Editing a minibinder against the ascorbate-specific PTS system EIIA component

The target was the ascorbate-specific PTS system EIIA component from Atopobiaceae: MFLSDLLDEKCVQVGVEARDWRDAVRKSFSPLVESGAVSEAYVADAVAGVEKYGPYYVVCPHVALPHARPESGARRMAMGACILSLPVSFGARENDPVRYLFPLSATEADGHLEVLARLADLLSEERFLSSMDGAQAPVEVVEMIRDMERSL

The starting design was a 64-residue minibinder: MKKKKEEREEIMEEYIRRDEEKRKIALKRFRDIMSEYQGGDDDNPDKAWEIFHDILIEMFIDLQ

Structure prediction before any mutation:
């Protein structure tokens, strides 16, 4: 499965303004809530997880993968992309500040960790994040991802 | 005179450039962990996602 097959342009947001990391996580999930992929309780648990354990889903410099356990309200496998206009601090030390959020949903029947490996491959490409910074519309992000996956 | 938006974009470009090696190392570790658990995921998909959660938490605690 290619990342571009999972990533719907309706779930991509560019130039998002957030007051803090909690606001950023909530806004990153808004398209997934609107589409029915996750419940509001799922988003609340994604925020609560950072409050409980620290910013464990800030997995590399400037990038977060907000998510919660499936039983909190994941209804189908989905991913979004949220590029902030201003980065926010999660308290993730050297990984702060975060500008790129990829909210994740997977149900108990979905064991598709390979899509996360594909995301990691793209994030390892130097030009991936800089190309996302240049995008002015969600469709540009999706098309750039599709093009990069085809050249790998 | 540059506007605040342009200054912020220049700052972020500097972060991306400076942290490229750290990002590659962190992402390699992340991908290796996910690859290790792919085989077990077929038998118990719920555990795969739970194991992913637990590993990320443990990695974060170890970095403190």
């Amino acid at each position: 499965m290619f990342l571009s097959d999972l990533l719907d342009e309706k779930c991509v947001q560019v130039g998002v303004e957030a007051r803090d990391w909690r606001d950023a996580v909530r806004k990153s999930f808004s398209p997934l809530v609107e589409s029915g992929a996750v419940s509001e309780a799922y988003v609340a648990d994604a925020v609560a997880g950072v409050e409980k354990y620290g910013p464990y889903y800030v997995v590399c410099p400037h990038v977060a993968l907000p998510h919660a356990r499936p039983e909190s309200g994941a209804r189908r496998m989905a991913m979004g992309a949220c590029i902030l206009s201003l980065p926010v601090s999660f308290g993730a030390r050297e990984n702060d500040p975060v500008r790129y959020l990829f909210p994740l949903s997977a149900t108990e029947a979905d064991g598709h960790l390979e899509v996360l490996a594909r995301l990691a491959d793209l994030l390892s490409e130097e030009r991936f994040l800089s190309s996302m910074d240049g995008a002015q519309a969600p469709v540009e992000v999706v098309e750039m991802i599709r093009d990069m996956e085809r050249s790998l | 005179m540059k506007k605040k938006k342009e200054e912020r974009e220049e700052i972020m470009e500097e972060y991306i450039r400076r942290d490229e090696e750290k990002r590659k190392i962190a992402l390699k570790r992340f991908r290796d962990i996910m690859s290790e658990y792919q085989g077990g995921d077929d038998d118990n998909p719920d555990k795969a996602w739970e194991i992913f959660h637990d590993i990320l938490i443990e990695m974060f605690i170890d970095l403190q």

The site on the target included a stretch of mostly loop from Tyr53 to Arg69, and a helical surface bearing His112, Leu113, Leu116, Ala120 and Leu123. Acidic residues such as Asp110, Asp121 and Glu126 lay alongside these largely nonpolar side chains. All structures and binding outcomes here came from computation, and none was measured.

The binder had two helices joined by a loop, and at first it could not be placed reliably on the target. Each variant was made from the best design so far, called the template, and compared with it.

Leu27Ile, in the binder's first helix, left predicted affinity about the same. The edit moved a branch in the side chain closer to the backbone, but neither design had a dependable placement from which to read contacts.

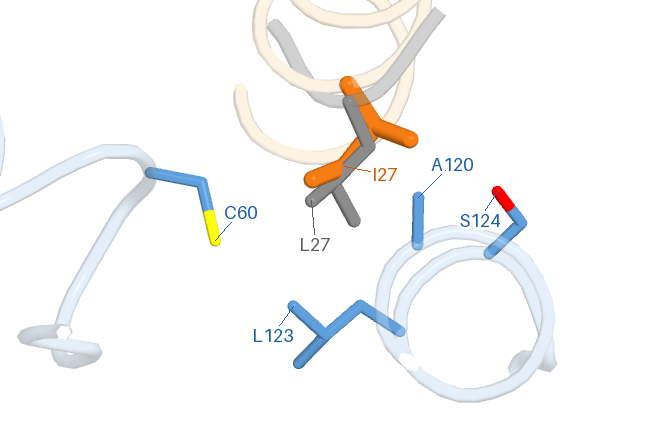
Leu27Ile is shown with the old side chain in gray, the new one in orange, and target Cys60, Ala120, Leu123 and Ser124 in blue. The close-ups each come from a single predicted structure, whose polar contacts are dashed; a bond that most other predictions lack is treated as absent in the text.

Arg23Phe in the first helix and Pro45Tyr in the second together decreased predicted affinity. Both introduced aromatic rings, but with no trustworthy complex before or after, contacts could not explain the loss.

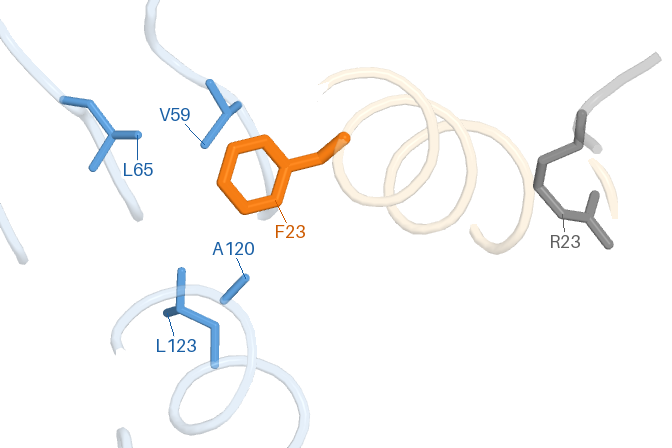
Arg23Phe is shown near target Val59, Leu65, Ala120 and Leu123, with the old binder laid onto the new pose.

With Ala48Glu, in the second helix, predicted affinity was essentially unchanged. The added carboxylate did not give the binder a definite position on the target.

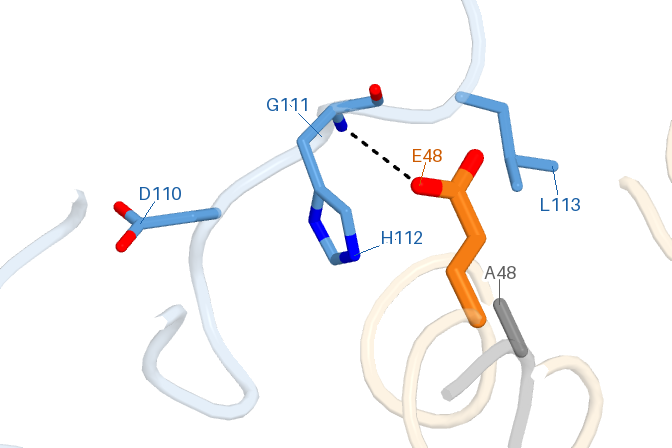
Ala48Glu is shown with target Asp110, Gly111, His112 and Leu113.

Pro45Ala and Leu63Phe, both in the second helix, made no appreciable difference to predicted affinity. Alanine generally suits helices, yet the binder's placement stayed uncertain.

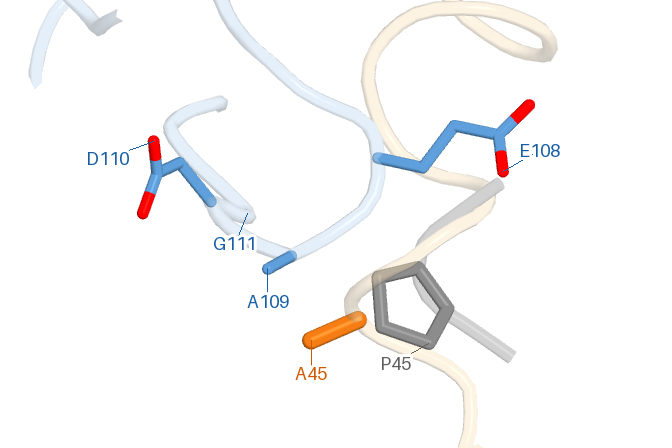
Pro45Ala is shown with target Glu108, Ala109, Asp110 and Gly111.

The next variant combined Lys24Gln and Leu27Met in the first helix with Gln64Met at the chain's end, and predicted affinity held level. There was still no reliable interface, and the starting design remained the template.

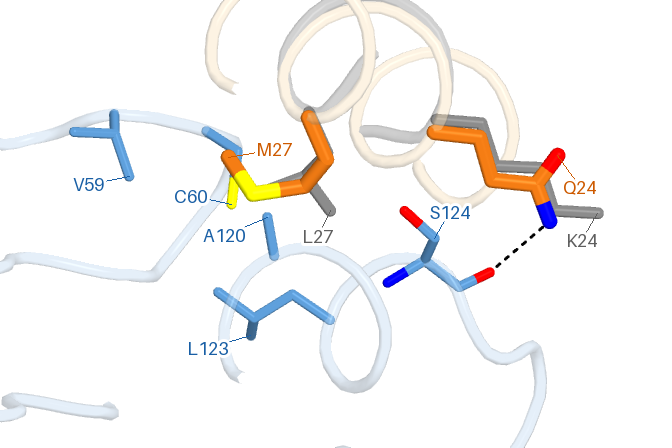
Leu27Met and Lys24Gln are shown with target Val59, Cys60, Ala120, Leu123 and Ser124.

Ala26Asp and Leu27Ile, neighbours in the first helix, greatly increased predicted affinity. The binder now took a well-defined position, with its Asp26 against target Cys60 and its Ile27 among target Cys60, Ala120 and Leu123, a nonpolar patch suited to a branched hydrocarbon. Leu27Ile alone had changed little, so the gain needed either Ala26Asp or the combination; Ala26Asp was never tried alone. Both edits entered the template.

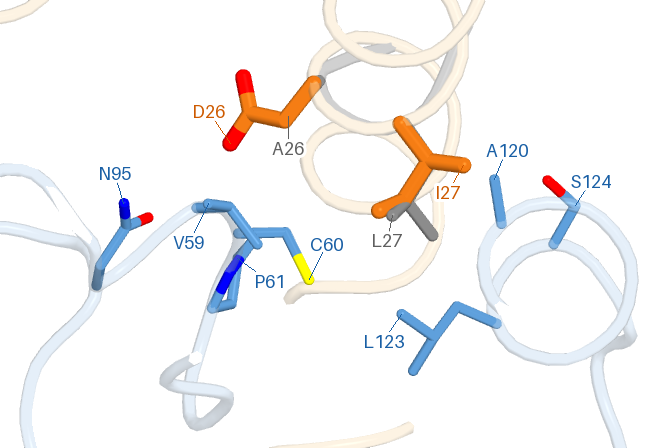
Ala26Asp and Leu27Ile are shown with target residues including Cys60, Pro61, Ala120 and Leu123.

Asp46Ser, early in the second helix, had little effect on predicted affinity. The aspartate had rested against target Glu108, whereas serine found no lasting partner, suggesting that this contact contributed little. The template kept Asp46.

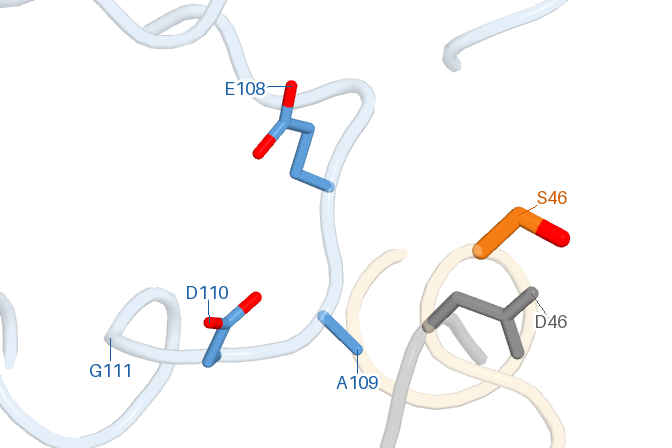
Asp46Ser is shown with target Glu108, Ala109, Asp110 and Gly111.

Phe30Leu, in the first helix, increased predicted affinity and was carried forward. Phenylalanine had touched target Leu65 and Ala120, while the smaller leucine met target Leu116. Binder Arg31 gained hydrogen bonds to the target's Ala120 backbone and Ser124, and binder Trp49 gained one to the backbone of target Ala68. In exchange, Trp49 left target Leu104 and Ala106, and binder Arg23 left target Pro61. Removing the ring may have let the helices settle into a better overall fit.

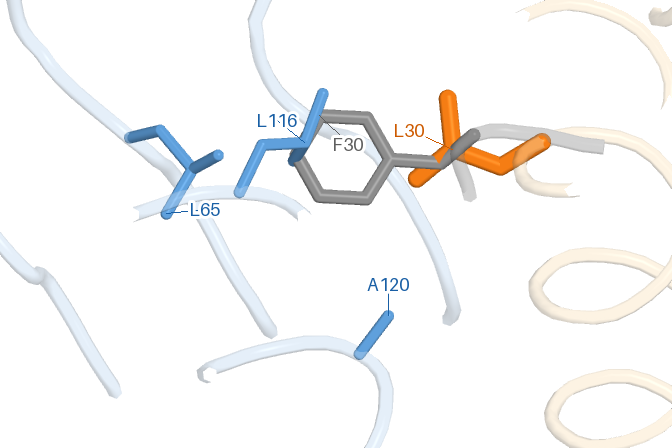
Phe30Leu is shown with target Leu65, Leu116 and Ala120.

Tyr15Thr and Ile27Tyr, both in the first helix, sharply decreased predicted affinity and were discarded. In the template, binder Tyr15 lay against target His62 and Pro97, and Ile27 occupied the patch at target Cys60, Ala120 and Leu123. The variant had no reliable placement. Threonine may have been too short, or tyrosine too bulky and polar for the patch, but the two effects could not be separated.

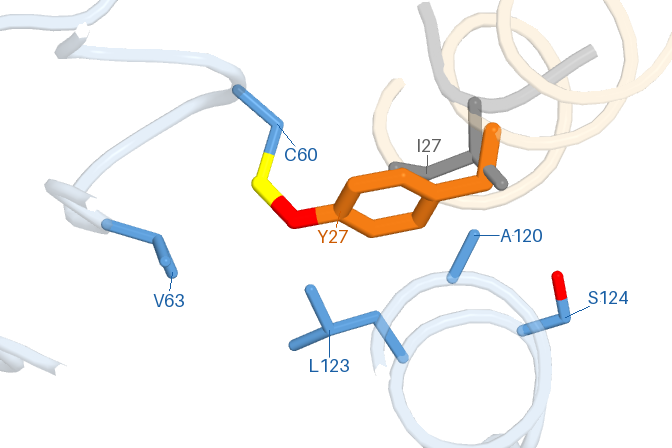
Ile27Tyr is shown with target Cys60, Val63, Ala120, Leu123 and Ser124.

Arg23Trp and Leu30Tyr, in the same helix, produced a large decrease in predicted affinity. Binder Arg23 had lain along target Cys60 and Leu129 while hydrogen bonding to the backbone of target Leu123, and binder Leu30 had met target Leu116. With the two rings in place, the complex became uncertain. Crowding or the loss of arginine's flexible reach could have been responsible, and neither edit was kept.

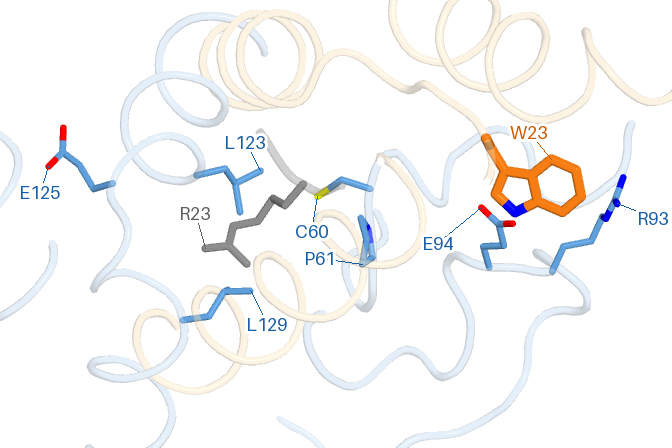
Arg23Trp is shown near target Cys60, Pro61, Leu123 and Leu129, with the variant laid onto the template's pose.

Glu20Arg in the first helix, with Ala48Glu and His53Phe in the second, increased predicted affinity. Binder Glu20 had sat close to target Glu126, and arginine removed that pairing of like charges while only grazing the target residue. Binder Ala48 had touched just target Ala109. Glutamate also reached target Asp110 and Leu113 and hydrogen bonded to the target backbone at Asp110, Gly111 and Leu113. Backbone NH groups at the start of a helix suit a carboxylate, which may have offset the nearby charge of Asp110. Binder Phe53 kept histidine's partners, target Tyr53 and Tyr56.

Elsewhere, binder Asp19 met target His62 and binder Arg23 hydrogen bonded to the backbone of target Pro61. Binder Arg8, Glu9 and Met12 lost contacts, including a salt bridge from Glu9 to target Arg99. All three edits joined the template, though none could be credited alone. Ala48Glu had been neutral earlier, but in a binder with no settled position.

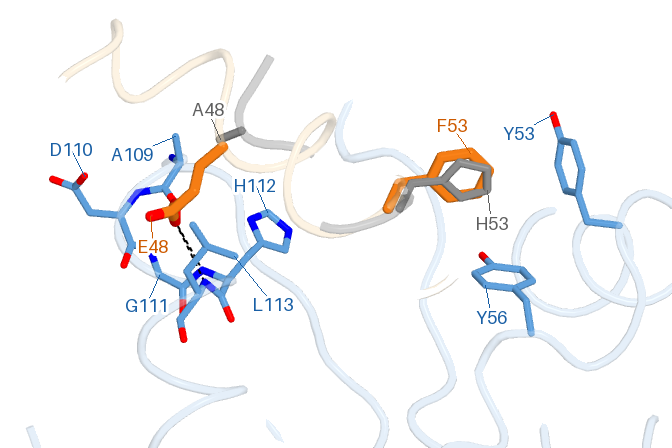
Ala48Glu and His53Phe are shown with target Tyr53, Tyr56 and the stretch from Ala109 to Leu113.

After Asn44Phe, in the binder's connecting loop, predicted affinity stayed about where it was. Asparagine had only brushed target Ala109, and phenylalanine made no consistent contact. Binder Glu48 gained packing against target Gly111 and His112, while binder Arg23 lost its hydrogen bond to target Pro61. The edit was not retained.

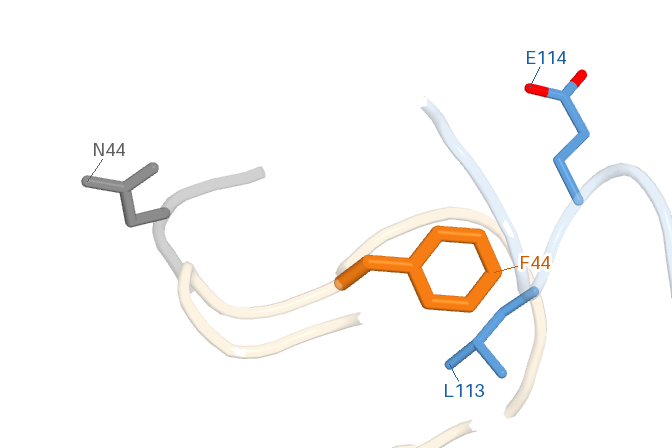
Asn44Phe is shown with target Leu113 and Glu114, with the old binder laid onto the new pose.

Asp26Lys reversed a charge in the first helix and left predicted affinity much the same. Lysine kept the contact with target Cys60 and added target Pro61 and Glu94, but binder Lys22 lost those same two partners and its hydrogen bond to target Asn95. One lysine appeared to displace the other, and a negative charge at binder position 26 seemed unnecessary at this stage. Asp26 stayed in the template.

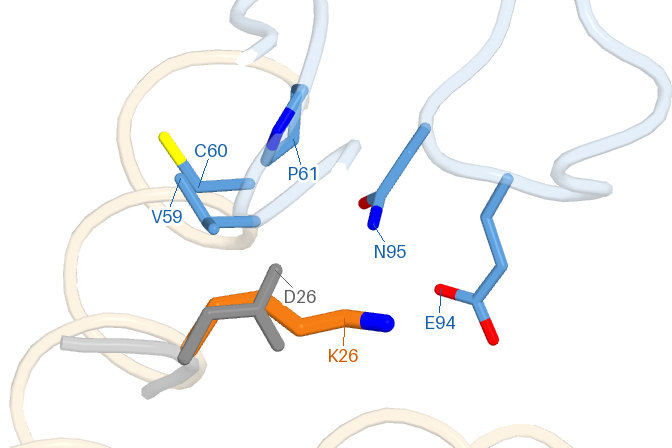
Asp26Lys is shown with target Val59, Cys60, Pro61, Glu94 and Asn95.

With Trp49Tyr, in the second helix, predicted affinity increased. Tyrosine preserved tryptophan's contacts with target Ala68, Arg69, Pro70 and His112, and added target His67. On either side of it, binder Glu48 gained packing and a hydrogen bond with target His112, and binder Glu50 formed a salt bridge with target Arg69. The smaller ring probably let this turn of helix fit more closely. This variant became the template.

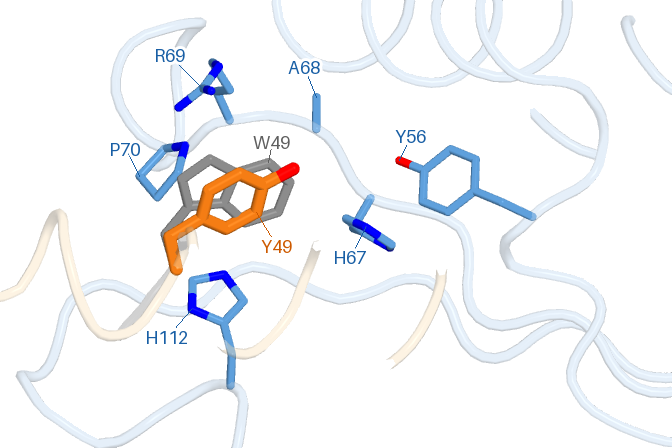
Trp49Tyr is shown with target Tyr56, His67, Ala68, Arg69, Pro70 and His112.

Gln38Ile in the loop and Met59Leu in the second helix decreased predicted affinity steeply, and both were dropped. The binder could no longer be placed with confidence. The old contacts did not explain this, since binder Gln38 had no regular partner and binder Met59 only skimmed target Val59.

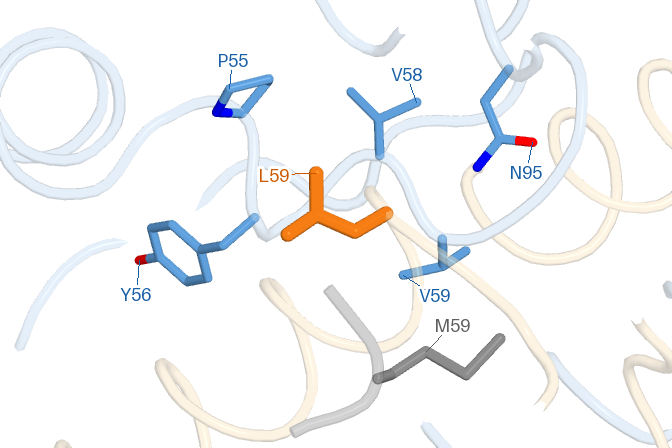
Met59Leu is shown near target Pro55, Tyr56, Val58 and Val59, with the variant laid onto the template's pose.

Asp19Tyr, in the first helix, greatly decreased predicted affinity. Aspartate had nestled against target His62 and hydrogen bonded to it, whereas the variant had no dependable placement. A large neutral ring presumably could not reproduce that close polar contact, and the template kept Asp19.

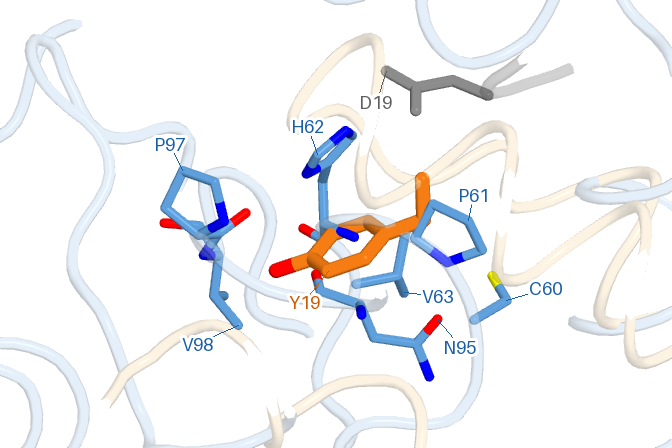
Asp19Tyr is shown near target Pro61, His62, Val63 and Pro97, with the variant laid onto the template's pose.

Lys4Gly and Arg31Lys, both in the first helix, brought no real change in predicted affinity. Binder position 4 made no lasting contact in either form. Lys31 preserved the salt bridge to target Asp121 and the hydrogen bond to target Ser124, and it leaned on target Ala120 and Asp121 in place of arginine's bond to the Ala120 backbone. Either long, positive side chain seemed adequate. Neither edit was adopted.

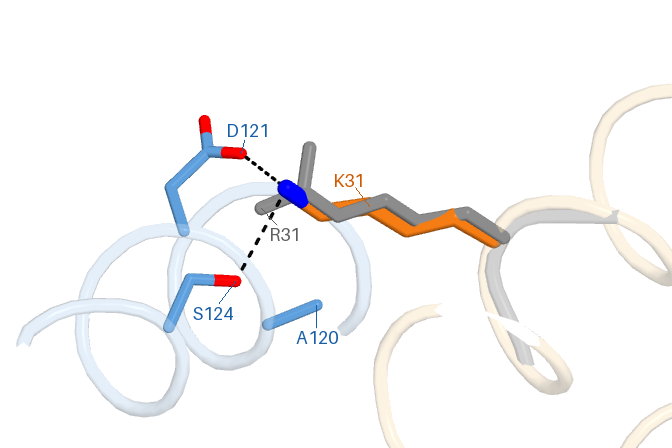
Arg31Lys is shown with target Ala120, Asp121 and Ser124.

Phe60Tyr, late in the second helix, left predicted affinity steady. Both rings lay against target Gly54, Pro55 and Tyr56, and the added hydroxyl found no hydrogen-bonding partner on the target. The template retained phenylalanine.

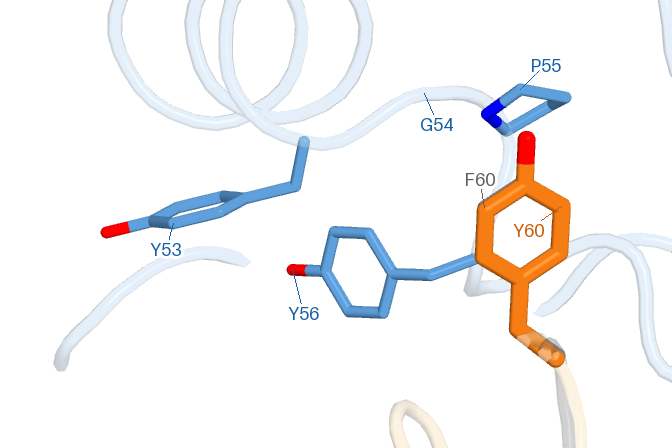
Phe60Tyr is shown with target Tyr53, Gly54, Pro55 and Tyr56.

Asp19Glu, in the first helix, caused a large decrease in predicted affinity and was not kept. Glutamate preserved the charge and added only a methylene group, yet the binder lost its defined position. Together with Asp19Tyr, this suggested that the hydrogen bond to target His62 depended on aspartate's short reach, and that charge alone was not enough.

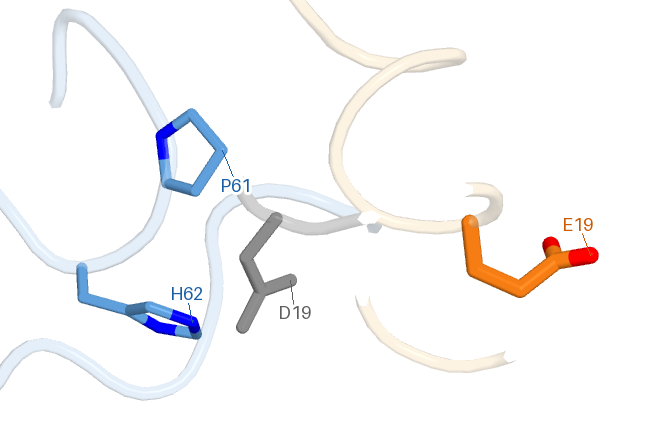
Asp19Glu is shown with target Pro61 and His62, with the variant laid onto the template's pose.

The best design overall carried Glu20Arg, Ala26Asp, Leu27Ile, Phe30Leu, Ala48Glu, Trp49Tyr and His53Phe. Its interface was confidently modelled, and its predicted affinity was far above that of the start.

Its sequence was: MKKKKEEREEIMEEYIRRDREKRKIDIKRLRDIMSEYQGGDDDNPDKEYEIFFDILIEMFIDLQ

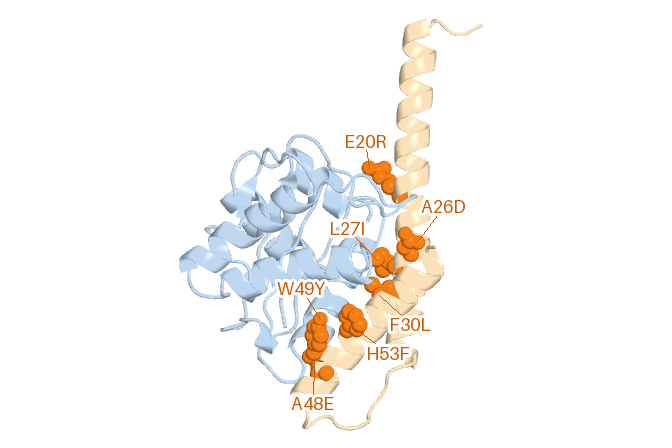
The whole final complex is shown with the target in pale blue, the binder in pale orange, and side chains that differ from the start as orange spheres.

On the binder's first helix, the predictions favored medium-sized aliphatic side chains at the centre: Ile27 against target Cys60, Ala120 and Leu123, and Leu30 and Met34 against target Leu116. Polar contacts flanked them, with Asp19 at target His62, Arg23 at the backbone of target Pro61, Lys24 at target Glu126, and arginine or lysine at position 31 for target Asp121 and Ser124. Binder position 26 accepted aspartate or lysine.

On the second helix, they favored Glu48 at the target backbone from Gly111 to Leu113, tyrosine over tryptophan at position 49 beside target His67 to Pro70, and Glu50 opposite target Arg69. Binder Phe52, never edited, lay among target Leu65, His67, His112, Leu113 and Leu116. Binder Phe53, Leu56, Ile57 and either phenylalanine or tyrosine at position 60 covered target Tyr56.

The predictions most clearly disfavored replacing binder Asp19, even with glutamate. They also argued against aromatic rings at binder positions 23, 27 and 30, although only position 30 was tested alone, and more tentatively against an acid at position 20 facing target Glu126. The pair Gln38Ile and Met59Leu was strongly disfavored too, so having few contacts did not make a position safe to change.